Side-chain choices for a minibinder against thiamine diphosphokinase

This site on an alphaproteobacterial thiamine diphosphokinase poses a problem of mixed chemistry. Its strands and neighbouring loops and helix place nonpolar groups among serines, threonines and charged residues. A binder must cover the nonpolar patches while compensating any polar group that it strips of water.

Target sequence: MIVHVNEPVTLIGGAAVTKARINRAVALAPGVVAADGGADAALDHGVTPDAVIGDFDSISPEALDSIPGDRLHRIEEQESTDFDKCLRSIRAPLVIGIGFSGDRLDHALAAYNTLVRMPGRRCILLGAEELVFLAPPSLSLDLEAGTRVSLFPMGAVEGVSDGLEWPINGLNFSPDGRVGTSNAATGTVHMSVTAPKMLVILPEHTLEAVVRALLTTTGLWPGE

The starting binder has 85 residues and meets the site with its second and third helices.

Starting sequence: MSELERIEEFMEEAGVSEDSIDDIMAEVEYYEKVKALGDSRIVEEALKNVAAIIARLIERAVEEGELTEEEGEELEELVEEFEAE

Backbone model:
């Protein structure tokens, strides 16, 4: 475990990010970790990462020279993404990942796959318009009525809900069958799911509500 | 007086903040709705998870000084009685 902290962590990836998104994430998650070339983005916005993790194939020489050497953590493994390397190396109550979407679709899909493969990690992937996280066993979200809620199963999953326009009770979700896109909140959303397989997709403006919900929930999936 | 009203009134009399009361009562009401769906393995697992959330919210209220340890234990007993029926 390279990073072990008791405060939320902002994880900055190599896809393009705005200063506003970095500032917003850091305000909620003041620990800063960079995934390889994400270190350049952090430095360009006046943030020196507490740790840089990756194989260092995309970080600039200038960034390497600017960051104290004891914060640089090289992982040479070629069969995992930088997001995977970082997420498994961080122990924190919450991770907010930025810079992992909006570039290549296959990189975004791999990040979503990693969320499902590491169900014991509380991580929000924040994009330009939407955020994505893995549903914990039970979740309560304080959302305004009409807020779009999209549920995407990454495997077989069922559940119960309250506060969704289209209740999930009695439905069998799967990635090649029923999905739950284009649902909406009718107020506070409660949802309980049977397996660590349901991605929750919300508008980016809901970030603060999601952070609060994930930090107050007891529901981590069994295992690691 | 319903069991939900007893739980809410206890917290009001103990001086729990409105935000904490709202959070706890939202989960208690959700528990009731899920229980009304009937008996199934999915419902049983959901109820266990919701009960754990309620217990954590009460524990946090004690840690933050909104409840004494004794008041927290009494509230947990009220909630457990509600959950049993």

All structures here are predictions, and every change in binding is a model's assessment of them, with nothing measured. Each mutant is made from, and compared with, the current lead, meaning the best design up to that point.

1. A46Y is expected to reduce affinity sharply. Binder Ala46, on helix 3, only grazes target Val160 and Ser192, and with tyrosine there the binder cannot be placed with confidence. Light contact need not mean spare room: the ring may simply not fit.

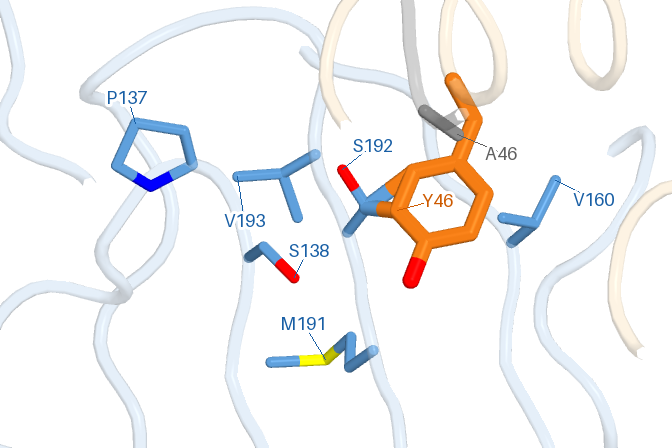
A46Y near target Val160 and Ser192, with the old side chain gray, the new one orange and target residues blue. The close-ups each come from a single predicted structure, whose polar contacts are dashed; some don't hold up in repeat predictions, and the text doesn't count them.

2. I53N outperforms the starting design in silico and becomes the current lead. Binder Ile53, on helix 3, rests against target Ser138, whereas asparagine hydrogen-bonds to the backbone of Ser138 and Gly219. The amide probably satisfies polar groups that a hydrocarbon can only cover.

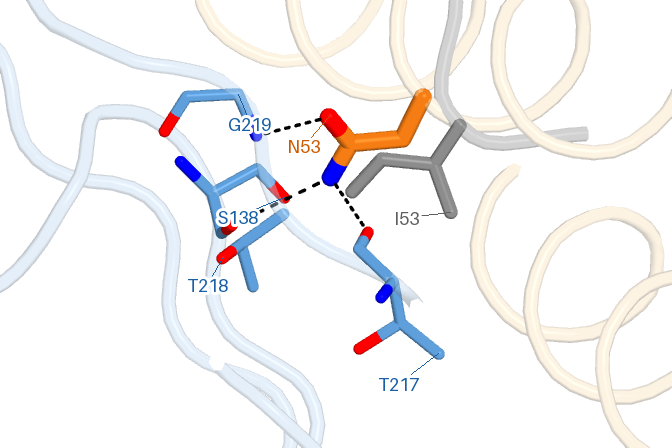
I53N beside target Ser138, Thr217, Thr218 and Gly219.

3. A26Y underperforms badly in silico. Binder Ala26, on helix 2, makes only glancing contact with target His190, and the mutant yields no reliable complex. Crowding by the much larger side chain is a plausible cause.

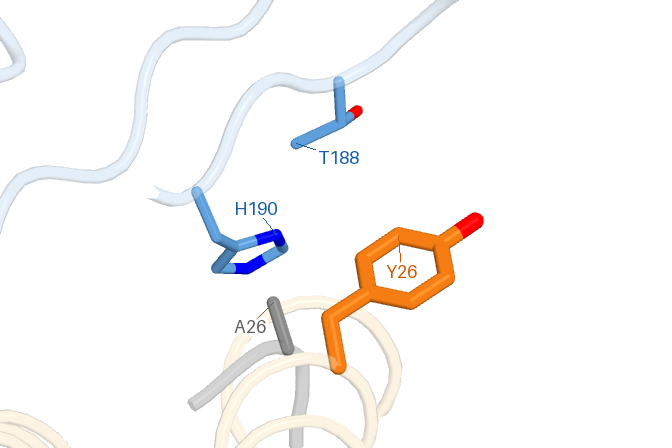
A26Y with target Thr188 and His190.

4. Y30M is expected to reduce affinity greatly. Binder Tyr30, on helix 2, lies against target Asp162 and His190 and hydrogen-bonds to Ser192 and the Val160 backbone. Methionine leaves the binding mode uncertain, perhaps because it offers neither a flat ring nor a hydroxyl.

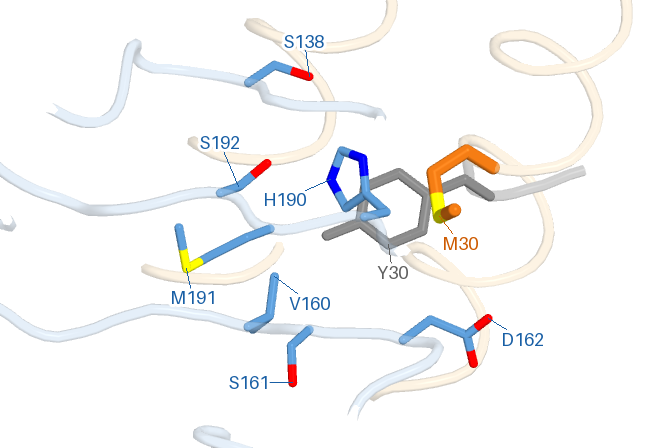
Y30M facing target Val160, Asp162, His190 and Ser192.

5. With N53L, the design underperforms by a wide margin in silico. Leucine contacts target Thr217 and Thr218 but gives up the backbone hydrogen bonds to Ser138 and Gly219, while binder Arg56 loses its contact with target Thr218. Nonpolar packing seems a poor substitute for the amide's bonds.

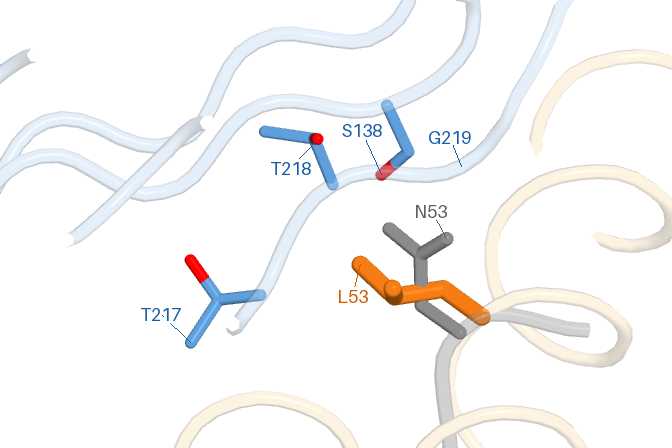
N53L among target Ser138, Thr217, Thr218 and Gly219.

6. L37F is expected to enhance affinity, and it joins I53N in the current lead. Both side chains at this helix 2 position lean on target Val160, but the broader ring may cover that nonpolar residue better. The gain comes even though binder Tyr30 loses its hydrogen bond to the target's Val160 backbone.

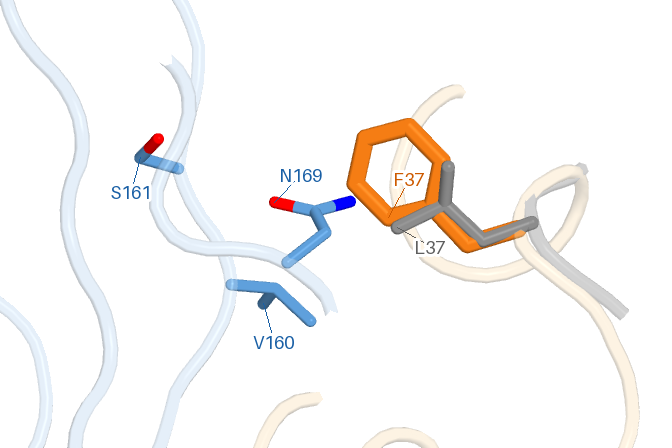
L37F next to target Val160, Ser161 and Asn169.

7. Y30F underperforms the current lead in silico. Phenylalanine still meets target Asp162 and His190 and adds Met191, but it cannot hydrogen-bond to Ser192. Elsewhere, binder Glu45 gains contact with target Thr194, and binder Asn49 bonds to target Ser192 and the Pro137 backbone. These additions do not compensate, which suggests that the tyrosine hydroxyl matters.

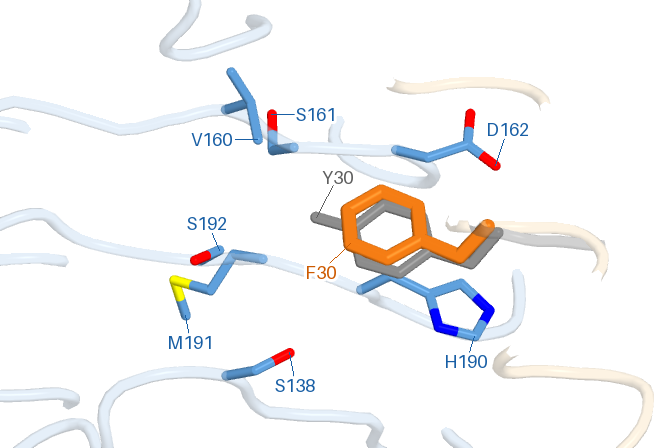
Y30F with target Asp162, His190, Met191 and Ser192.

8. For A46N, a large reduction in affinity is expected. The alanine's slight contact with target Val160 and Ser192 gives way to a complex that cannot be modelled confidently. Even a modest polar side chain appears too large here.

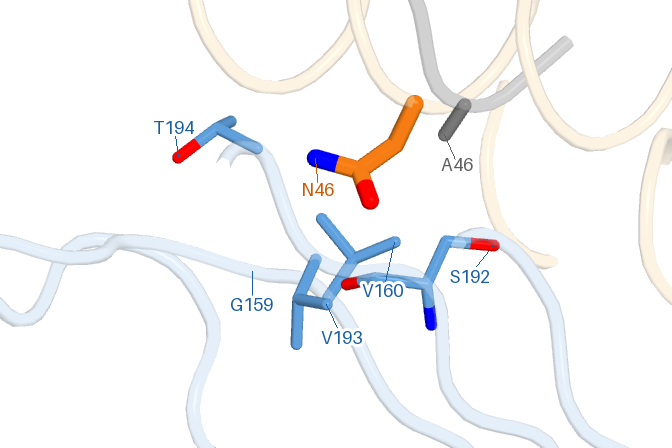
A46N opposite target Gly159, Val160 and Ser192.

9. I42F strongly underperforms in silico. Binder Ile42, on helix 3, sits on target Glu158, Gly159 and Thr194, while phenylalanine leaves Glu158 and spreads onto Val160, Ser192 and Val193. Binder Val34 and Asn49 lose their contacts with target Val160 and Pro137 respectively, and binder Asn53 loses its bond to the target's Ser138 backbone. Although binder Tyr30 regains its backbone bond to target Val160, the ring probably pushes the wider interface out of alignment.

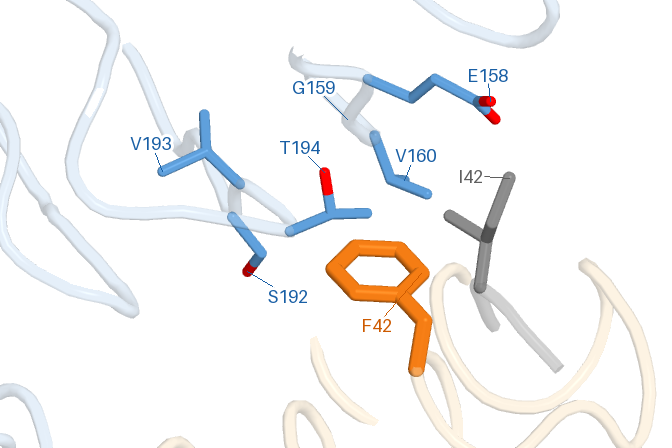
I42F against target Glu158, Gly159, Val160, Ser192, Val193 and Thr194.

10. K33V is expected to reduce affinity severely. Binder Lys33, on helix 2, lies along target Asp162 and forms a salt bridge with it. The mutant has no dependable docked structure, plausibly because valine lacks both the reach and the charge to pair with the carboxylate.

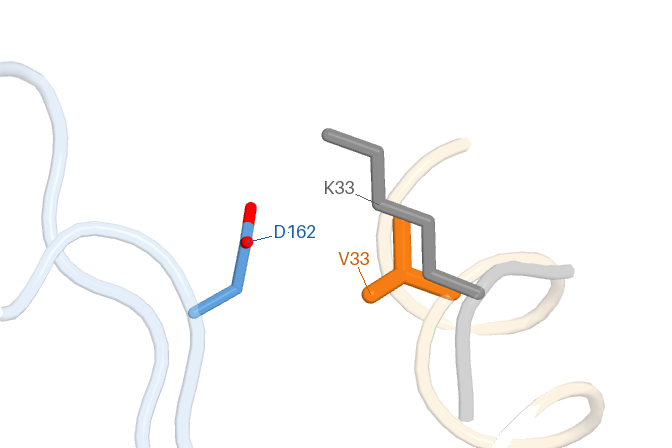
K33V beside target Asp162.

11. In silico, A46M falls far below the current lead. Alanine just brushes target Val160 and Ser192, and methionine gives no trustworthy placement. Aromatic, polar and flexible nonpolar replacements all fare alike, so size is the likely common cause.

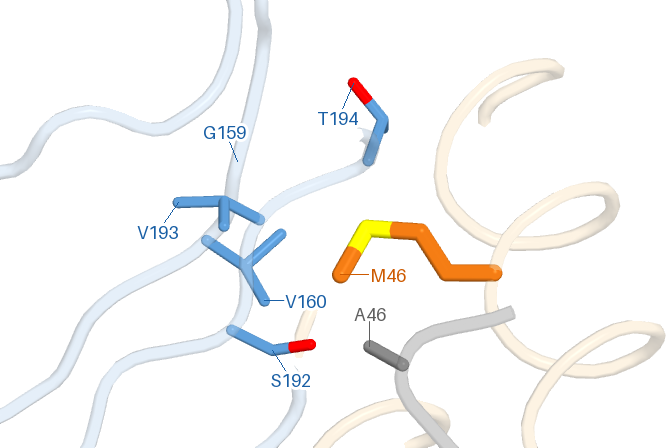
A46M near target Val160, Ser192 and Thr194.

12. N53I, a return to the starting residue, is expected to reduce affinity substantially. Isoleucine touches target Ser138 but forfeits the backbone bonds to Ser138 and Gly219 and the contact with Thr217. Together with N53L, this argues for hydrogen bonding over hydrophobicity at this position.

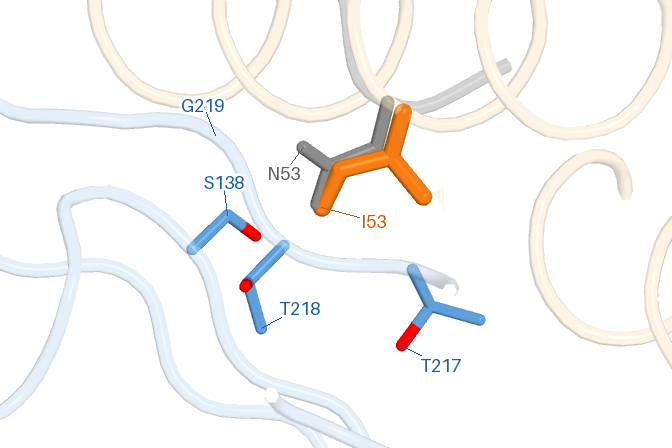
N53I with target Ser138, Thr217 and Gly219.

13. E27T underperforms heavily in silico. Binder Glu27, on helix 2, hydrogen-bonds to target Ser140 and contacts Thr217, whereas the mutant settles into no convincing arrangement. Threonine can also form hydrogen bonds, but it is uncharged and may be too short to span the gap.

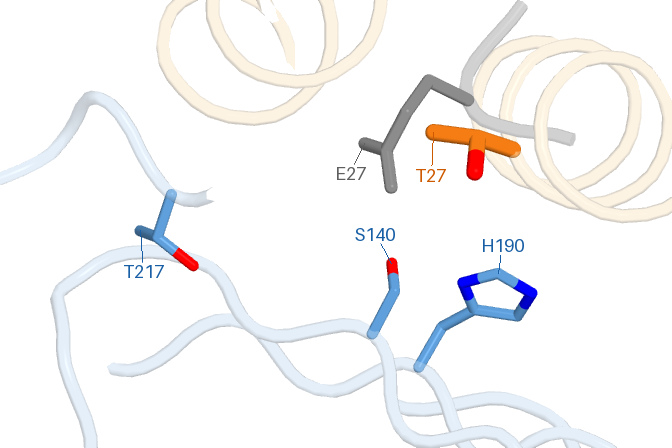
E27T facing target Ser140, His190 and Thr217.

14. E27Q is also expected to reduce affinity steeply. Glutamine keeps the bond to target Ser140 but loses contact with Thr217, as does binder Leu57, and binder Asn53 shifts its bond from the backbone of target Ser138 to the side chain. Since length is preserved, the carboxylate itself may matter, although these small contact changes do not fully explain so large a loss.

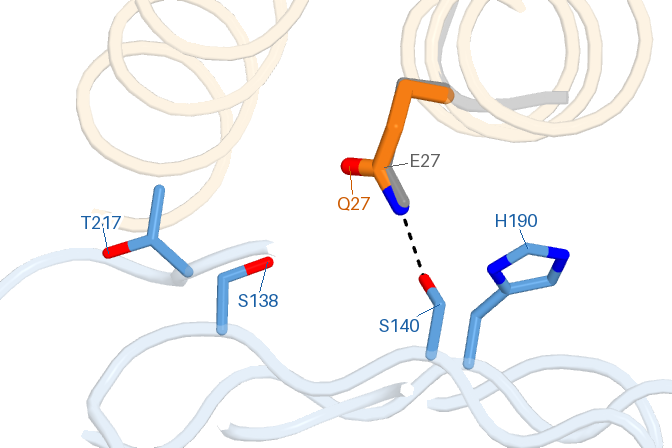
E27Q among target Ser138, Ser140, His190 and Thr217.

15. Y30Q greatly underperforms in silico. Tyrosine's contacts with target Asp162, His190 and Ser192 give way to an unresolved binding mode. Hydrogen-bonding ability without the ring is apparently insufficient.

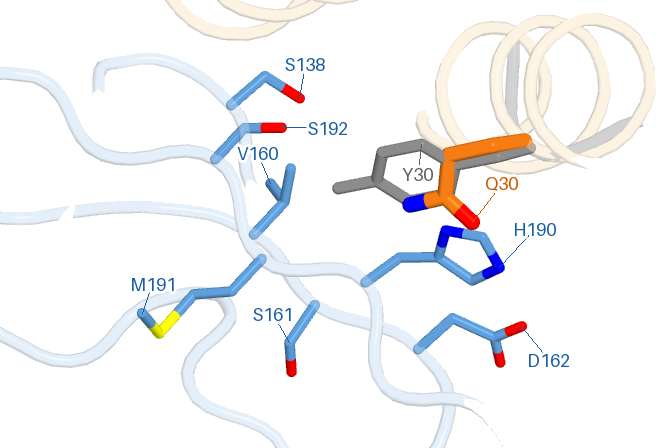
Y30Q laid onto the current lead's pose, near target Asp162, His190 and Ser192.

16. With Y30N, affinity is again expected to drop sharply. The shorter amide also produces no credible complex, and presumably can neither cover target His190 and Asp162 nor reach Ser192 as tyrosine does. Of the replacements tried here, aromatic phenylalanine costs least.

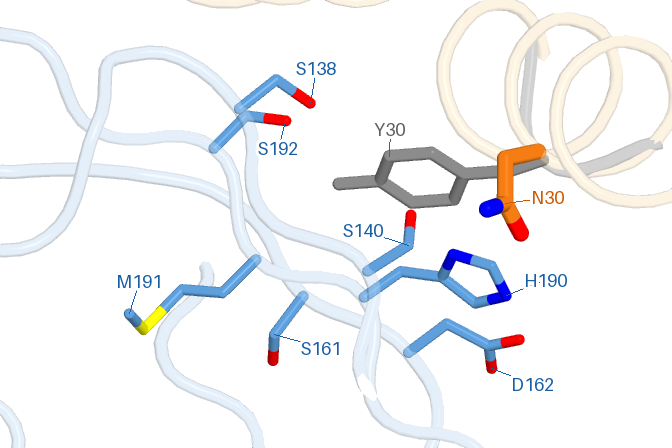
Y30N superimposed on the current lead's pose, with target Asp162, His190 and Ser192.

17. N49V underperforms by a large margin in silico. Either residue at this helix 3 position touches target Pro137, so the contact changes lie elsewhere. Binder Glu27 loses its bond to target Ser140, binder Asn53 its bond to the target's Ser138 backbone, and binder Leu57 its contact with target Thr217. Valine, which branches close to the backbone, may alter how the helix sits.

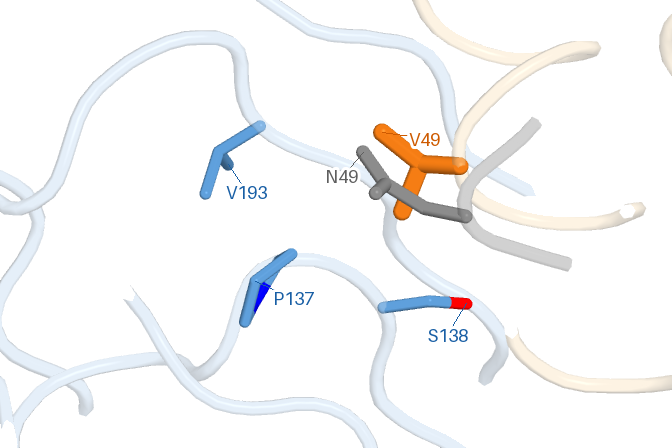
N49V beside target Pro137, Ser138 and Val193.

18. I42V is expected to enhance affinity and is kept. Valine retains isoleucine's contacts with target Glu158, Gly159 and Thr194, while binder Arg41 gains a salt bridge to target Glu158. The smaller side chain may let the helix settle so that the charges pair, a reading consistent with the poor result for bulky phenylalanine.

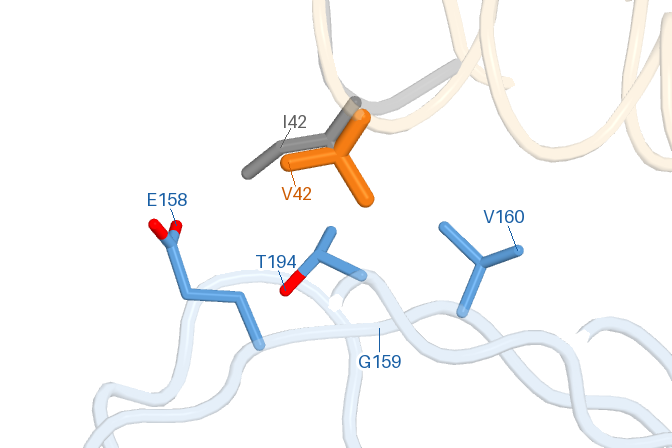
I42V against target Glu158, Gly159, Val160 and Thr194.

The best design overall carries L37F, I42V and I53N. It far outperforms the starting binder in silico, and its interface is predicted with confidence.

Final sequence: MSELERIEEFMEEAGVSEDSIDDIMAEVEYYEKVKAFGDSRVVEEALKNVAANIARLIERAVEEGELTEEEGEELEELVEEFEAE

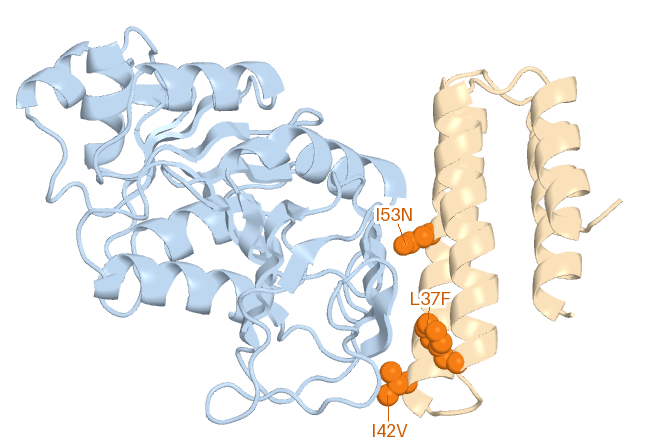
The final complex, with the target pale blue, the binder pale orange and side chains that differ from the start as orange spheres.

On binder helix 2, the predictions favor Tyr30, with its ring against target Asp162 and His190 and its hydroxyl at Ser192. They also favor a positive Lys33 opposite target Asp162, an acidic Glu27 at target Ser140, and an aromatic Phe37 over target Val160, a ring that also reaches target Asn169 in the final model. Binder Asp23 pairs with target Arg212, though no mutant tests its contribution.

On binder helix 3, they favor a compact Val42 that seems to let Arg41 meet target Glu158, Asn49 beside target Pro137, and Asn53 bonding to the target backbone at Ser138. They disfavor enlarging binder Ala46, placing large rings at binder positions 26 or 42, and exchanging the interface asparagines for hydrocarbons. As modelled, this target prefers small side chains where the helices come close, rings where there is surface to cover, and polar partners for its backbone and charged groups.